Designing a minibinder against a bacterial DUF4258 domain-containing protein

The target is a bacterial DUF4258 domain-containing protein.

Target sequence: MKPIRITKHAQEQFNYRGTTEEEIIETIQTSNWAPAELGRLEARKDFSFNSTWNKKFYKIKQVRPIFIEEESEIVVVTVYVYYV

Starting binder sequence: NLSVREYMRIGRRLVRAARRFQRIKRRIAAGGSSSSIQQELEEVEEQIIQLIARIENMPYEKARNIFLNNPDNVAKQRLDSIEHTLAELEEQMQ

Predicted starting complex, target first:
């Protein structure tokens, strides 16, 4: 697996969206990749949550990094976090 | 996949729809509720779902499921991330 770099924008976003660098890297390393916008890639992984987000209880947090595979590295450009 | 120009067009529409969605939600939270406000909400939700499906290249039903499970969170995340991407693309075109 190529080294993973997380852009400053993605770093500024992921904490308040409720994820961590560890979860982002794990998702990319352990999940199937699918096409995303602008020639980018995405991966998805469900994490146990069993907690409240915005006054509603959710069992699962799904982490969805959006990334680019370059010749020598993987670059994460943004991360979506969904509660199910 | 969308071209850069198409992404910017659809992305701008999605940003506008997400902002309209937030305004409608604030009106409802402030106690404004009517059949016309509910119709307006349903129209903008459908618009957001369709635009997400197009910009993310996913089936409509998948986009609908993602959005309706957590509409406020999805709208905010898409608004923030797409606005960032649009700003970068506009800068590159200068």
């Amino acid at each position: 697996m190529k080294p993973i770099r997380i852009t400053k924008h993605a770093q500024e976003q992921f904490n308040y969206r409720g994820t961590t660098e560890e979860e982002i890297i794990e998702t990319i390393q352990t999940s199937n990749w699918a096409p995303a916008e602008l020639g980018r890639l995405e991966a998805r992984k469900d994490f146990s949550f069993n907690s409240t987000w915005n006054k509603k209880f959710y069992k699962i947090k799904q982490v969805r990094p959006i990334f680019i595979e370059e010749e020598s590295e993987i670059v994460v450009v943004t991360v979506y976090v969904y509660y199910v | 996949n969308l071209s850069v120009r198409e992404y910017m067009r659809i992305g701008r529409r999605l940003v506008r729809a997400a902002r309209r969605f937030q305004r409608i939600k604030r009106r409802i939270a402030a106690g404004g509720s009517s059949s016309s406000i509910q119709q307006e909400l349903e129209e903008v939700e459908e618009q957001i779902i369709q635009l997400i499906a197009r910009i993310e290249n996913m089936p409509y039903e998948k986009a609908r499921n993602i959005f309706l499970n957590n509409p406020d969170n999805v709208a905010k995340q898409r608004l923030d991330s797409i606005e960032h991407t649009l700003a970068e693309l506009e800068e590159q075109m200068q």

All structures and binding outcomes described here are computed predictions, and none has been measured.

1. The first variant changes binder Ile66 to Tyr, Asn73 to Ile and Thr85 to Asp. Ile66, in helix 3, rests against target Tyr82; in helix 4, Asn73 hydrogen-bonds to the backbone of target Val81, and Thr85 grazes target Leu38 and Arg40. The result is a large predicted loss, so the starting design remains the running best. The variant has no reliable placement on the target, and the three substitutions cannot be judged separately.

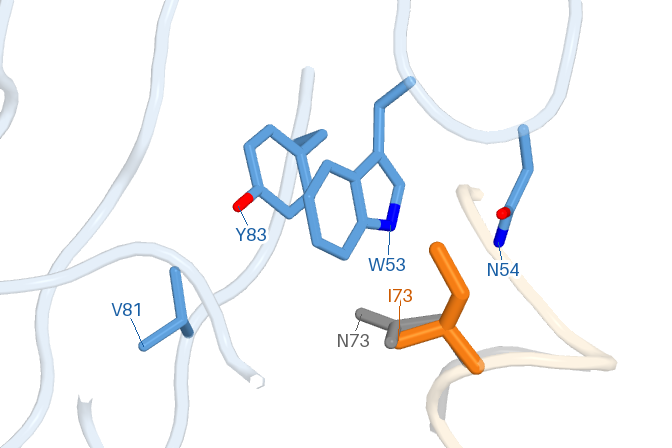
Binder Asn73 to Ile is laid onto the earlier design's pose, with the old side chain gray, the new one orange, and target Trp53, Asn54, Val81 and Tyr83 blue. Only one of the repeated predictions is pictured each time, with dashes for its possible hydrogen bonds; the description keeps to bonds found in a majority of the models.

2. Binder Asn73 to Ile is paired with Ser81 to Gln. Asn73 bonds to the target's Val81 backbone, while Ser81, further along helix 4, hydrogen-bonds to target Arg17 and Thr78 and lies against Tyr80. A predicted loss follows, and the binding geometry becomes uncertain. Isoleucine cannot make a side-chain hydrogen bond and glutamine may be too long for serine's site, so either could contribute.

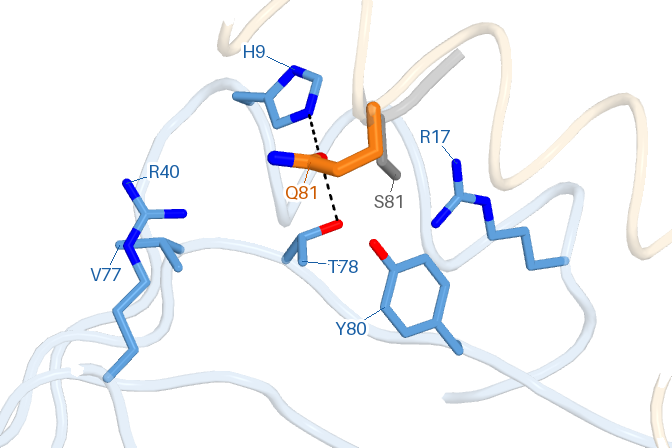
Binder Ser81 to Gln is shown with target His9, Arg17, Thr78 and Tyr80.

3. Binder His84, which leans on target His9 from helix 4, changes to Tyr. Predicted binding is essentially unchanged, and the substitution is not kept. Tyrosine holds the His9 contact, and binder Arg78 adds a hydrogen bond to target Tyr80. One aromatic ring appears to serve about as well as the other.

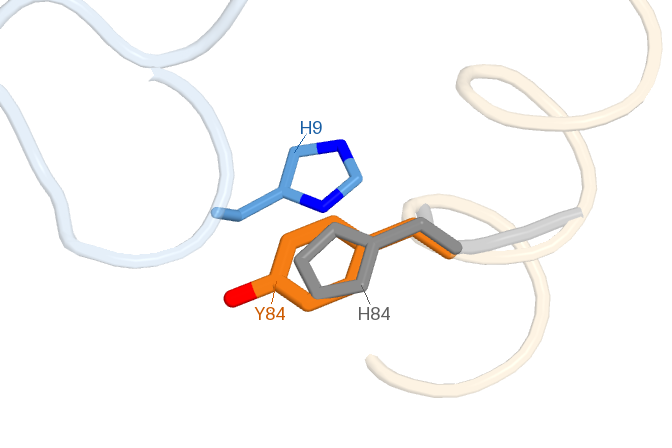
Binder His84 to Tyr is shown beside target His9.

4. This variant makes binder substitutions Met58 to Tyr, Asn70 to Val and Asn73 to Glu. The first two are in loops, where Met58 brushes target Arg44 and Arg64, and Asn70 brushes target Trp53, Tyr58 and Tyr83. Asn73 bonds to the target's Val81 backbone. Together they bring a large predicted loss. With no dependable model of the complex, the cause remains open.

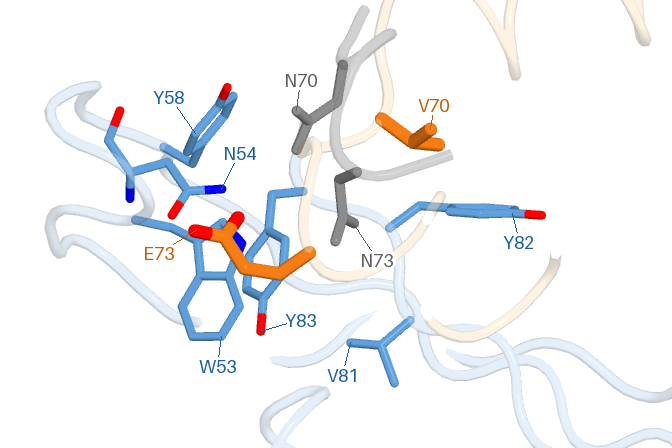
Binder Asn73 to Glu and Asn70 to Val are laid onto the earlier design's pose, near target Trp53, Tyr58, Val81 and Tyr83.

5. In binder helix 4, Gln77 to Ser accompanies Asp80 to Phe. Gln77 lies against target Arg17 and Tyr80, hydrogen-bonds to the Val81 backbone, and bonds to Arg17 through its own backbone. Asp80 only skims target Gln13, Tyr16 and Arg17. The pair gives a predicted loss and cannot be placed reliably. Serine is probably too short to span glutamine's contacts, although the phenylalanine may also matter.

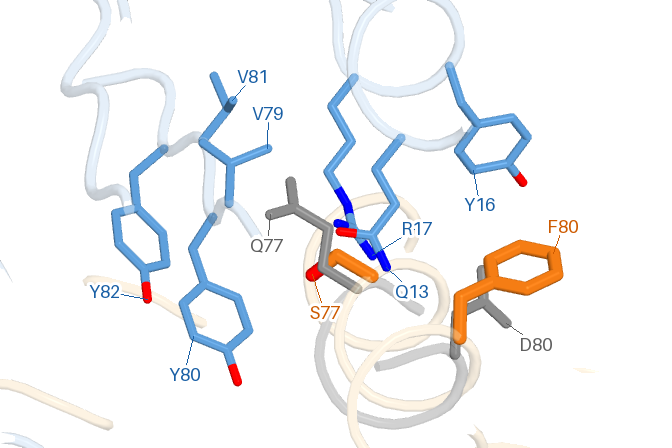
Binder Gln77 to Ser and Asp80 to Phe are shown with target Gln13, Tyr16, Arg17, Tyr80 and Val81.

6. The binder takes Tyr7 to Arg, Glu56 to Pro and Ser81 to Ala. Tyr7, in helix 1, sits against target Glu37 and Leu38; Glu56, in helix 2, is near the like charge of that same Glu37; and Ser81 bonds to target Arg17 and Thr78. The predicted loss is large, with no trustworthy bound arrangement. Proline may distort helix 2 and alanine lacks serine's hydroxyl, but neither effect is isolated.

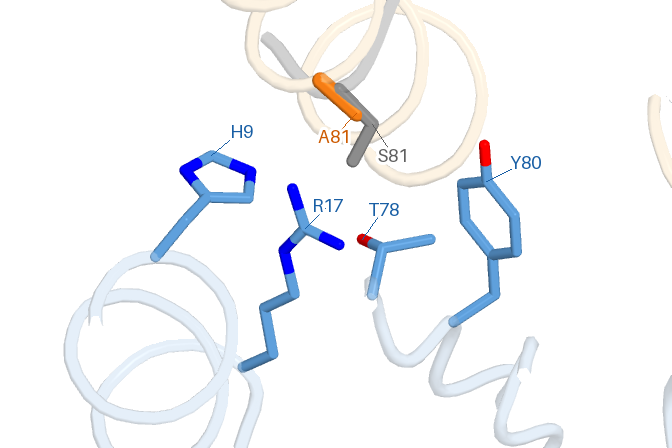
Binder Ser81 to Ala is laid onto the earlier design's pose, beside target His9, Arg17, Thr78 and Tyr80.

7. Binder Tyr7 to Arg now comes with Gly32 to Ser and Ser81 to Ile. Tyr7 contacts target Glu37 and Leu38, Ser81 contacts target Arg17, Thr78 and Tyr80, and the loop residue Gly32 has no lasting partner on the target. This produces a large predicted loss and leaves the interface unresolved. Losing the tyrosine ring or putting a branched hydrocarbon among polar groups could each be costly.

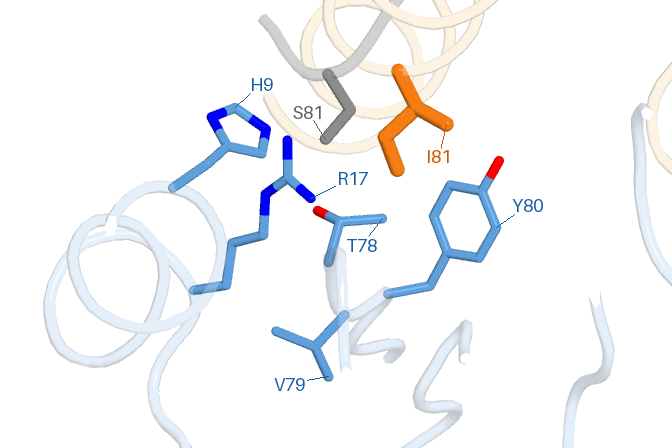
Binder Ser81 to Ile is shown among target His9, Arg17, Thr78 and Tyr80.

8. The binder substitutions are Val4 to Met, Asn73 to Phe and Ser81 to Tyr. Val4, in helix 1, just reaches target Leu38, while Asn73 bonds to target Val81 and Ser81 to target Arg17 and Thr78. The variant shows a predicted loss, and its position on the target is uncertain. Bulky rings may fit poorly where small polar side chains sat, though no single substitution can be blamed.

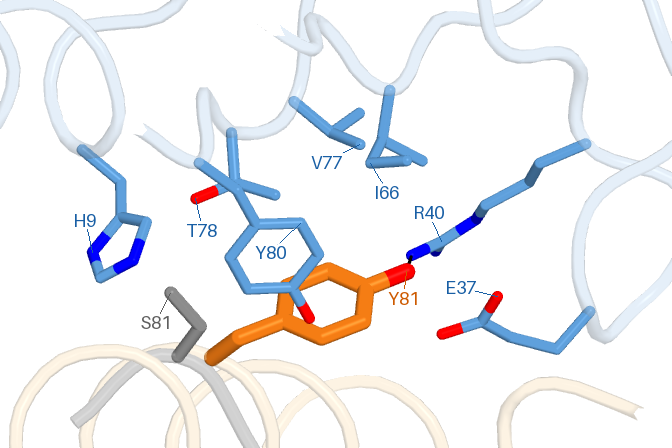
Binder Ser81 to Tyr is shown with target His9, Glu37, Arg40, Thr78 and Tyr80.

9. Binder Gln77 to Asp is made alone, at the position that meets target Arg17, Tyr80 and the Val81 backbone. A large predicted loss results. No reliable contacts are available, but aspartate is shorter and has no amide to donate a hydrogen bond. Any attraction to target Arg17 seems insufficient to compensate.

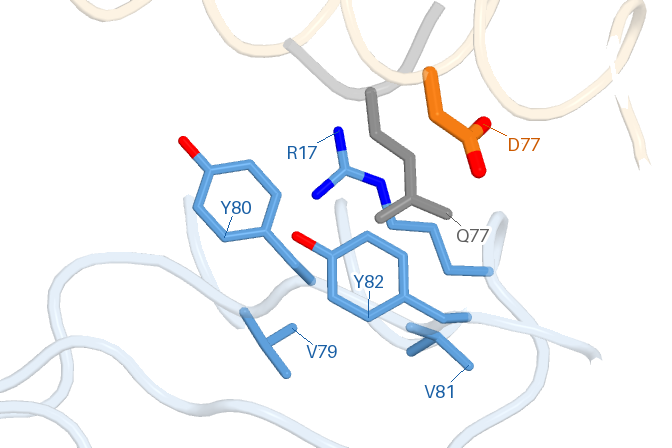
Binder Gln77 to Asp is shown with target Arg17, Tyr80 and Val81.

10. Binder Gly31 to Ser alters a loop residue with no persistent target contact. The outcome is a predicted loss, without a well-defined complex. Interface contacts do not explain it; the loop may need a backbone shape that glycine adopts more easily.

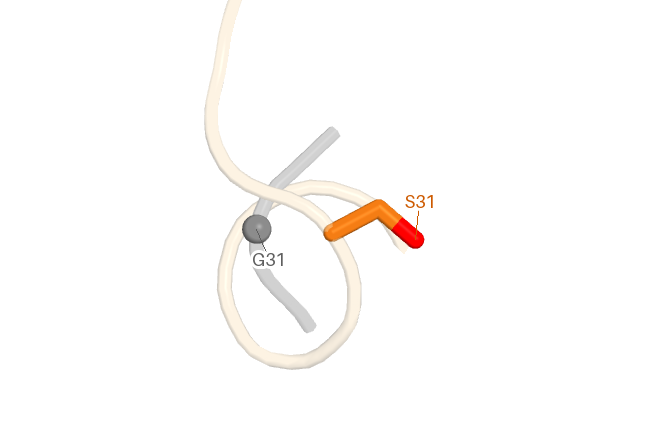
Binder Gly31 to Ser is shown with no target residue close enough to draw.

11. Binder His84 to Ala replaces the ring that rests on target His9 with a methyl group. This gives a predicted loss, and the starting design is still the running best. The new placement is uncertain, but the contrast with tyrosine in variant 3 suggests that the position needs enough bulk to reach target His9.

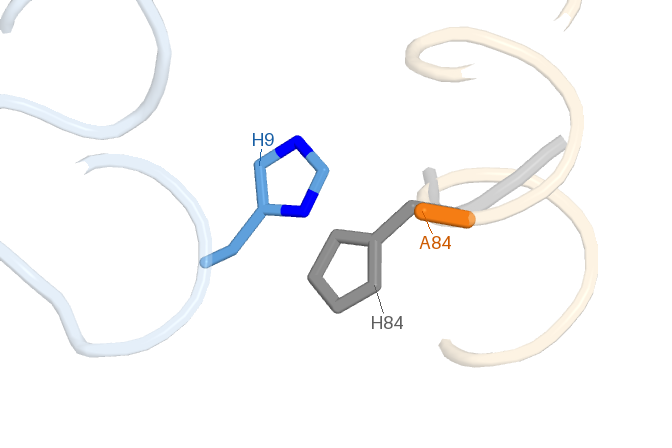
Binder His84 to Ala is shown beside target His9.

12. Binder Arg78, in helix 4, changes to Met. The arginine lies against target Tyr80 and hydrogen-bonds to Tyr82, close to the positive charge of target Arg64. The predicted gain is large, and this variant becomes the running best. Met78 nestles against both tyrosines. Elsewhere, binder Leu2 gains contact and a backbone hydrogen bond with target Glu37, binder Glu56 settles against target Arg64, and binder Asn73 loses its bond to target Val81. Methionine probably relieves charge repulsion while offering a flexible, nonpolar surface to the rings.

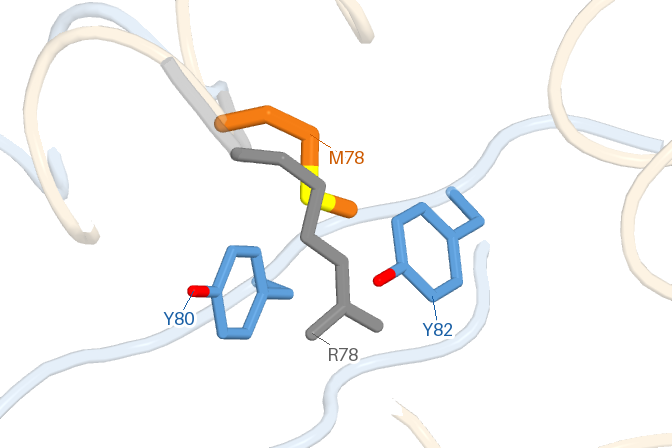
Binder Arg78 to Met is shown with target Tyr80 and Tyr82.

13. With Met78 carried forward, binder Ile66, which touches target Tyr82 from helix 3, changes to Ala. The substitution causes a large predicted loss. Alanine still reaches Tyr82, and binder Val74 also comes into contact with it. A methyl group presumably covers too little of the ring to replace isoleucine, even though the contact survives.

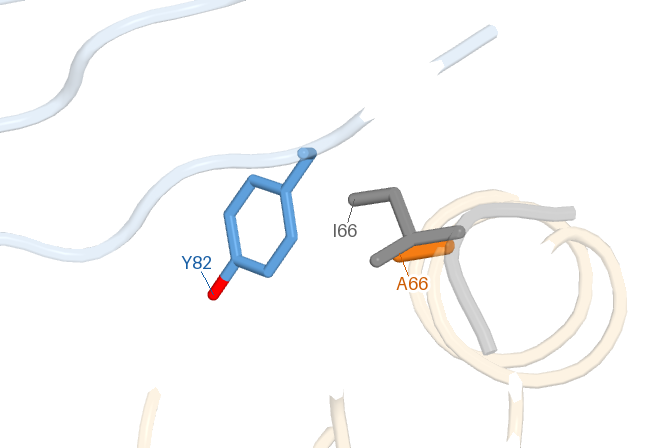
Binder Ile66 to Ala is shown beside target Tyr82.

14. This variant combines binder Asn70 to Thr, Gln77 to Ile and Asp80 to Ser. In the running best, Asn70 rests on target Tyr58, Gln77 engages target Arg17, Tyr80 and Val81, and Asp80 grazes target His9, Gln13 and Arg17. There is a large predicted loss, and no credible bound structure emerges. Removal of the Gln77 amide is a plausible cause, but the other substitutions cannot be excluded.

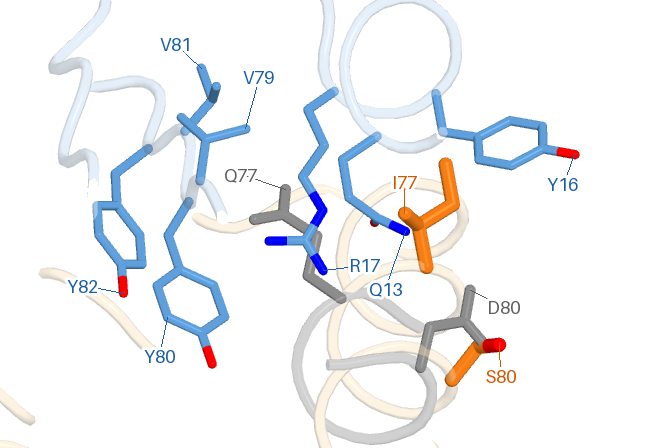
Binder Gln77 to Ile and Asp80 to Ser are shown with target Gln13, Arg17, Tyr80 and Val81.

15. Binder Ser81 to Asp is made alone. Here the serine hydrogen-bonds to target Arg17 and Thr78 and sits against Thr78 and Tyr80. The result is a predicted loss, so serine stays. Aspartate forms a salt bridge with target Arg17, hydrogen-bonds to His9 and Thr78, and keeps the packing, while binder Glu56 stops resting against target Arg64. These contacts do not readily explain the loss; the cost of stripping water from a carboxylate may outweigh them in this background.

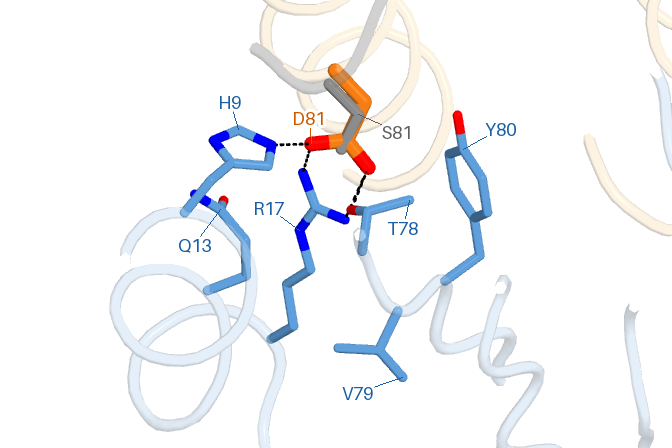
Binder Ser81 to Asp is shown with target His9, Arg17, Thr78 and Tyr80.

16. Binder Asn70 to Ser and His84 to Phe change residues that touch target Tyr58 and His9, respectively. A predicted gain makes this the running best, with both substitutions joining Met78. Each new side chain keeps its predecessor's partner. Binder Glu56 gains a salt bridge with target Arg44, and binder Asn73 recovers its bond to target Val81. Meanwhile binder Leu2 leaves target Glu37, and binder Gln77 loses its backbone bond to target Arg17. The gain may reflect a small shift of the whole interface and cannot be assigned to either substitution.

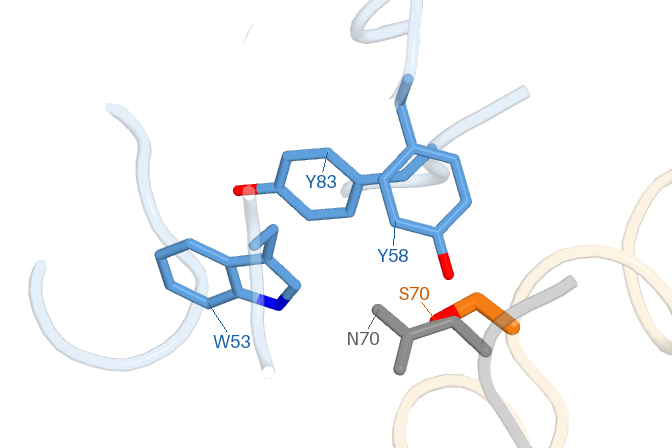
Binder Asn70 to Ser is shown with target Trp53, Tyr58 and Tyr83.

17. Binder helix 4 takes Lys76 to Gln, Met78 to Tyr and Ser81 to Asp. Lys76 has no stable target contact, Met78 lies against target Tyr80 and Tyr82, and Ser81 bonds to target Arg17 and Thr78. The combination yields a predicted gain and becomes the running best. Gln76 reaches target Tyr16, Tyr78 rests on target Tyr80 and hydrogen-bonds to Tyr82, and Asp81 repeats its contacts from variant 15. The backbone bonds of binder Leu2 and Gln77 return, while binder Glu56 gives up its salt bridge to target Arg44, its packing against Arg64 and a hydrogen bond to Tyr82. Tyrosine plausibly supplies the original arginine's contacts without its charge. Since Asp81 alone gave a predicted loss, it may either suit this new background or be a cost that the other substitutions offset.

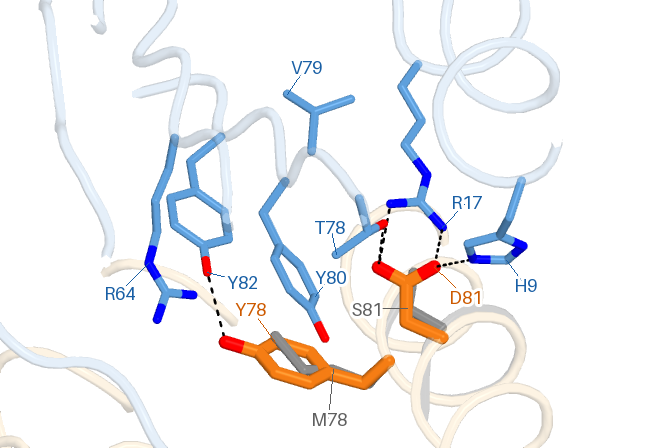
Binder Ser81 to Asp and Met78 to Tyr are shown with target His9, Arg17, Arg64, Thr78, Tyr80 and Tyr82.

18. Binder Gln77 to Ile is now made alone, where glutamine contacts target Arg17 and Tyr80 and bonds to the Val81 backbone. A large predicted loss rules it out. Isoleucine keeps the packing and the backbone bond to Arg17, and binder Ser70 adds a hydrogen bond to target Tyr58, but the bond from position 77 to target Val81 disappears. That bond is probably what glutamine contributes, consistent with the earlier serine, aspartate and isoleucine variants.

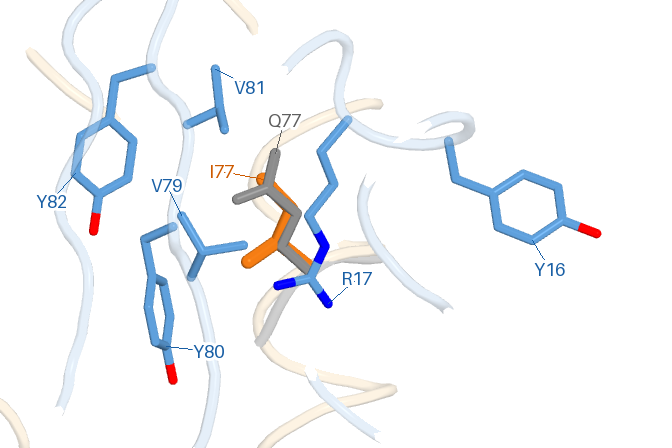
Binder Gln77 to Ile is shown with target Tyr16, Arg17, Tyr80 and Val81.

19. Binder helix 4 takes Asp72 to Glu, Phe84 to Ala and Met93 to Gln. Only Phe84 has a steady target partner, His9. The variant registers a predicted loss and is not carried forward. Ala84 scarcely reaches His9, the other two positions still lack steady contacts, and binder Ser70 comes to rest on target Tyr58. Loss of the ring is the likeliest cause, as in variant 11, though it is not isolated here.

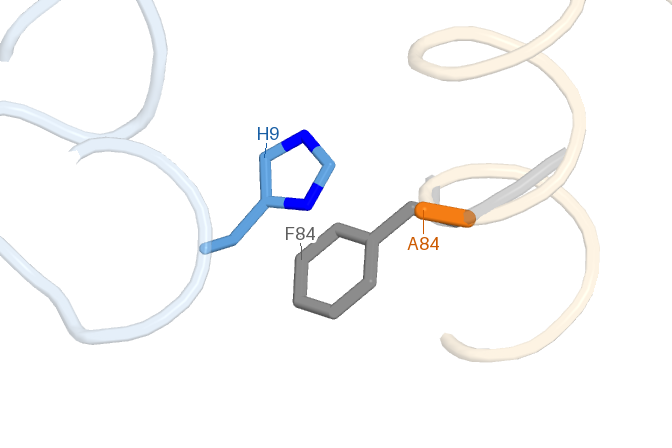
Binder Phe84 to Ala is shown beside target His9.

The best design overall is variant 17, a large predicted gain over the start with a confidently modelled interface. Relative to the starting binder, it carries Asn70 to Ser, Lys76 to Gln, Arg78 to Tyr, Ser81 to Asp and His84 to Phe.

Final binder sequence: NLSVREYMRIGRRLVRAARRFQRIKRRIAAGGSSSSIQQELEEVEEQIIQLIARIENMPYEKARNIFLNSPDNVAQQYLDDIEFTLAELEEQMQ

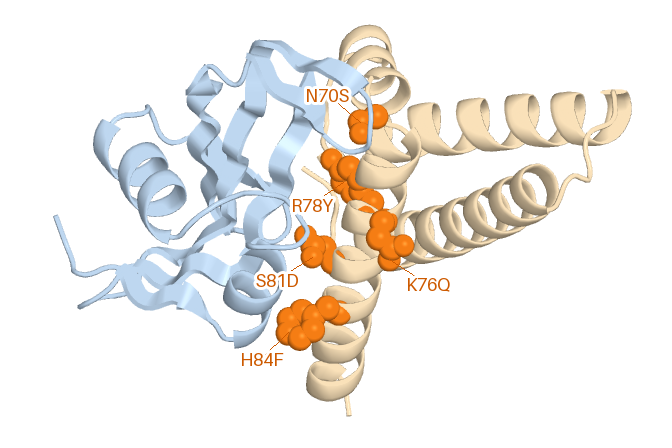
The whole final complex is shown with the target pale blue, the binder pale orange, and side chains that differ from the start as orange spheres.

The predictions favor a binder whose helix 4 lies along the target strand from Thr78 to Tyr82 and reaches target Arg17 and His9. The clearest preferences on the binder are glutamine at 77 to hydrogen-bond to the target's Val81 backbone, an uncharged methionine or tyrosine at 78 against target Tyr80 and Tyr82, a substantial hydrophobic side chain such as isoleucine at 66, and an aromatic ring at 84 beside target His9. Binder position 81 appears to suit a small polar residue, with aspartate favored only in combination. Binder Leu2, Tyr7 and Leu89 extend the modelled interface around target Glu37 and Leu38, binder Glu56 pairs with target Arg64, and binder Asn69, Asn73 and Gln76 add further contacts, though none of these is tested alone. The predictions argue against arginine at binder position 78, so near target Arg64, and against replacing Gln77, trimming position 66 or 84 to alanine, or exchanging the loop's Gly31 for serine.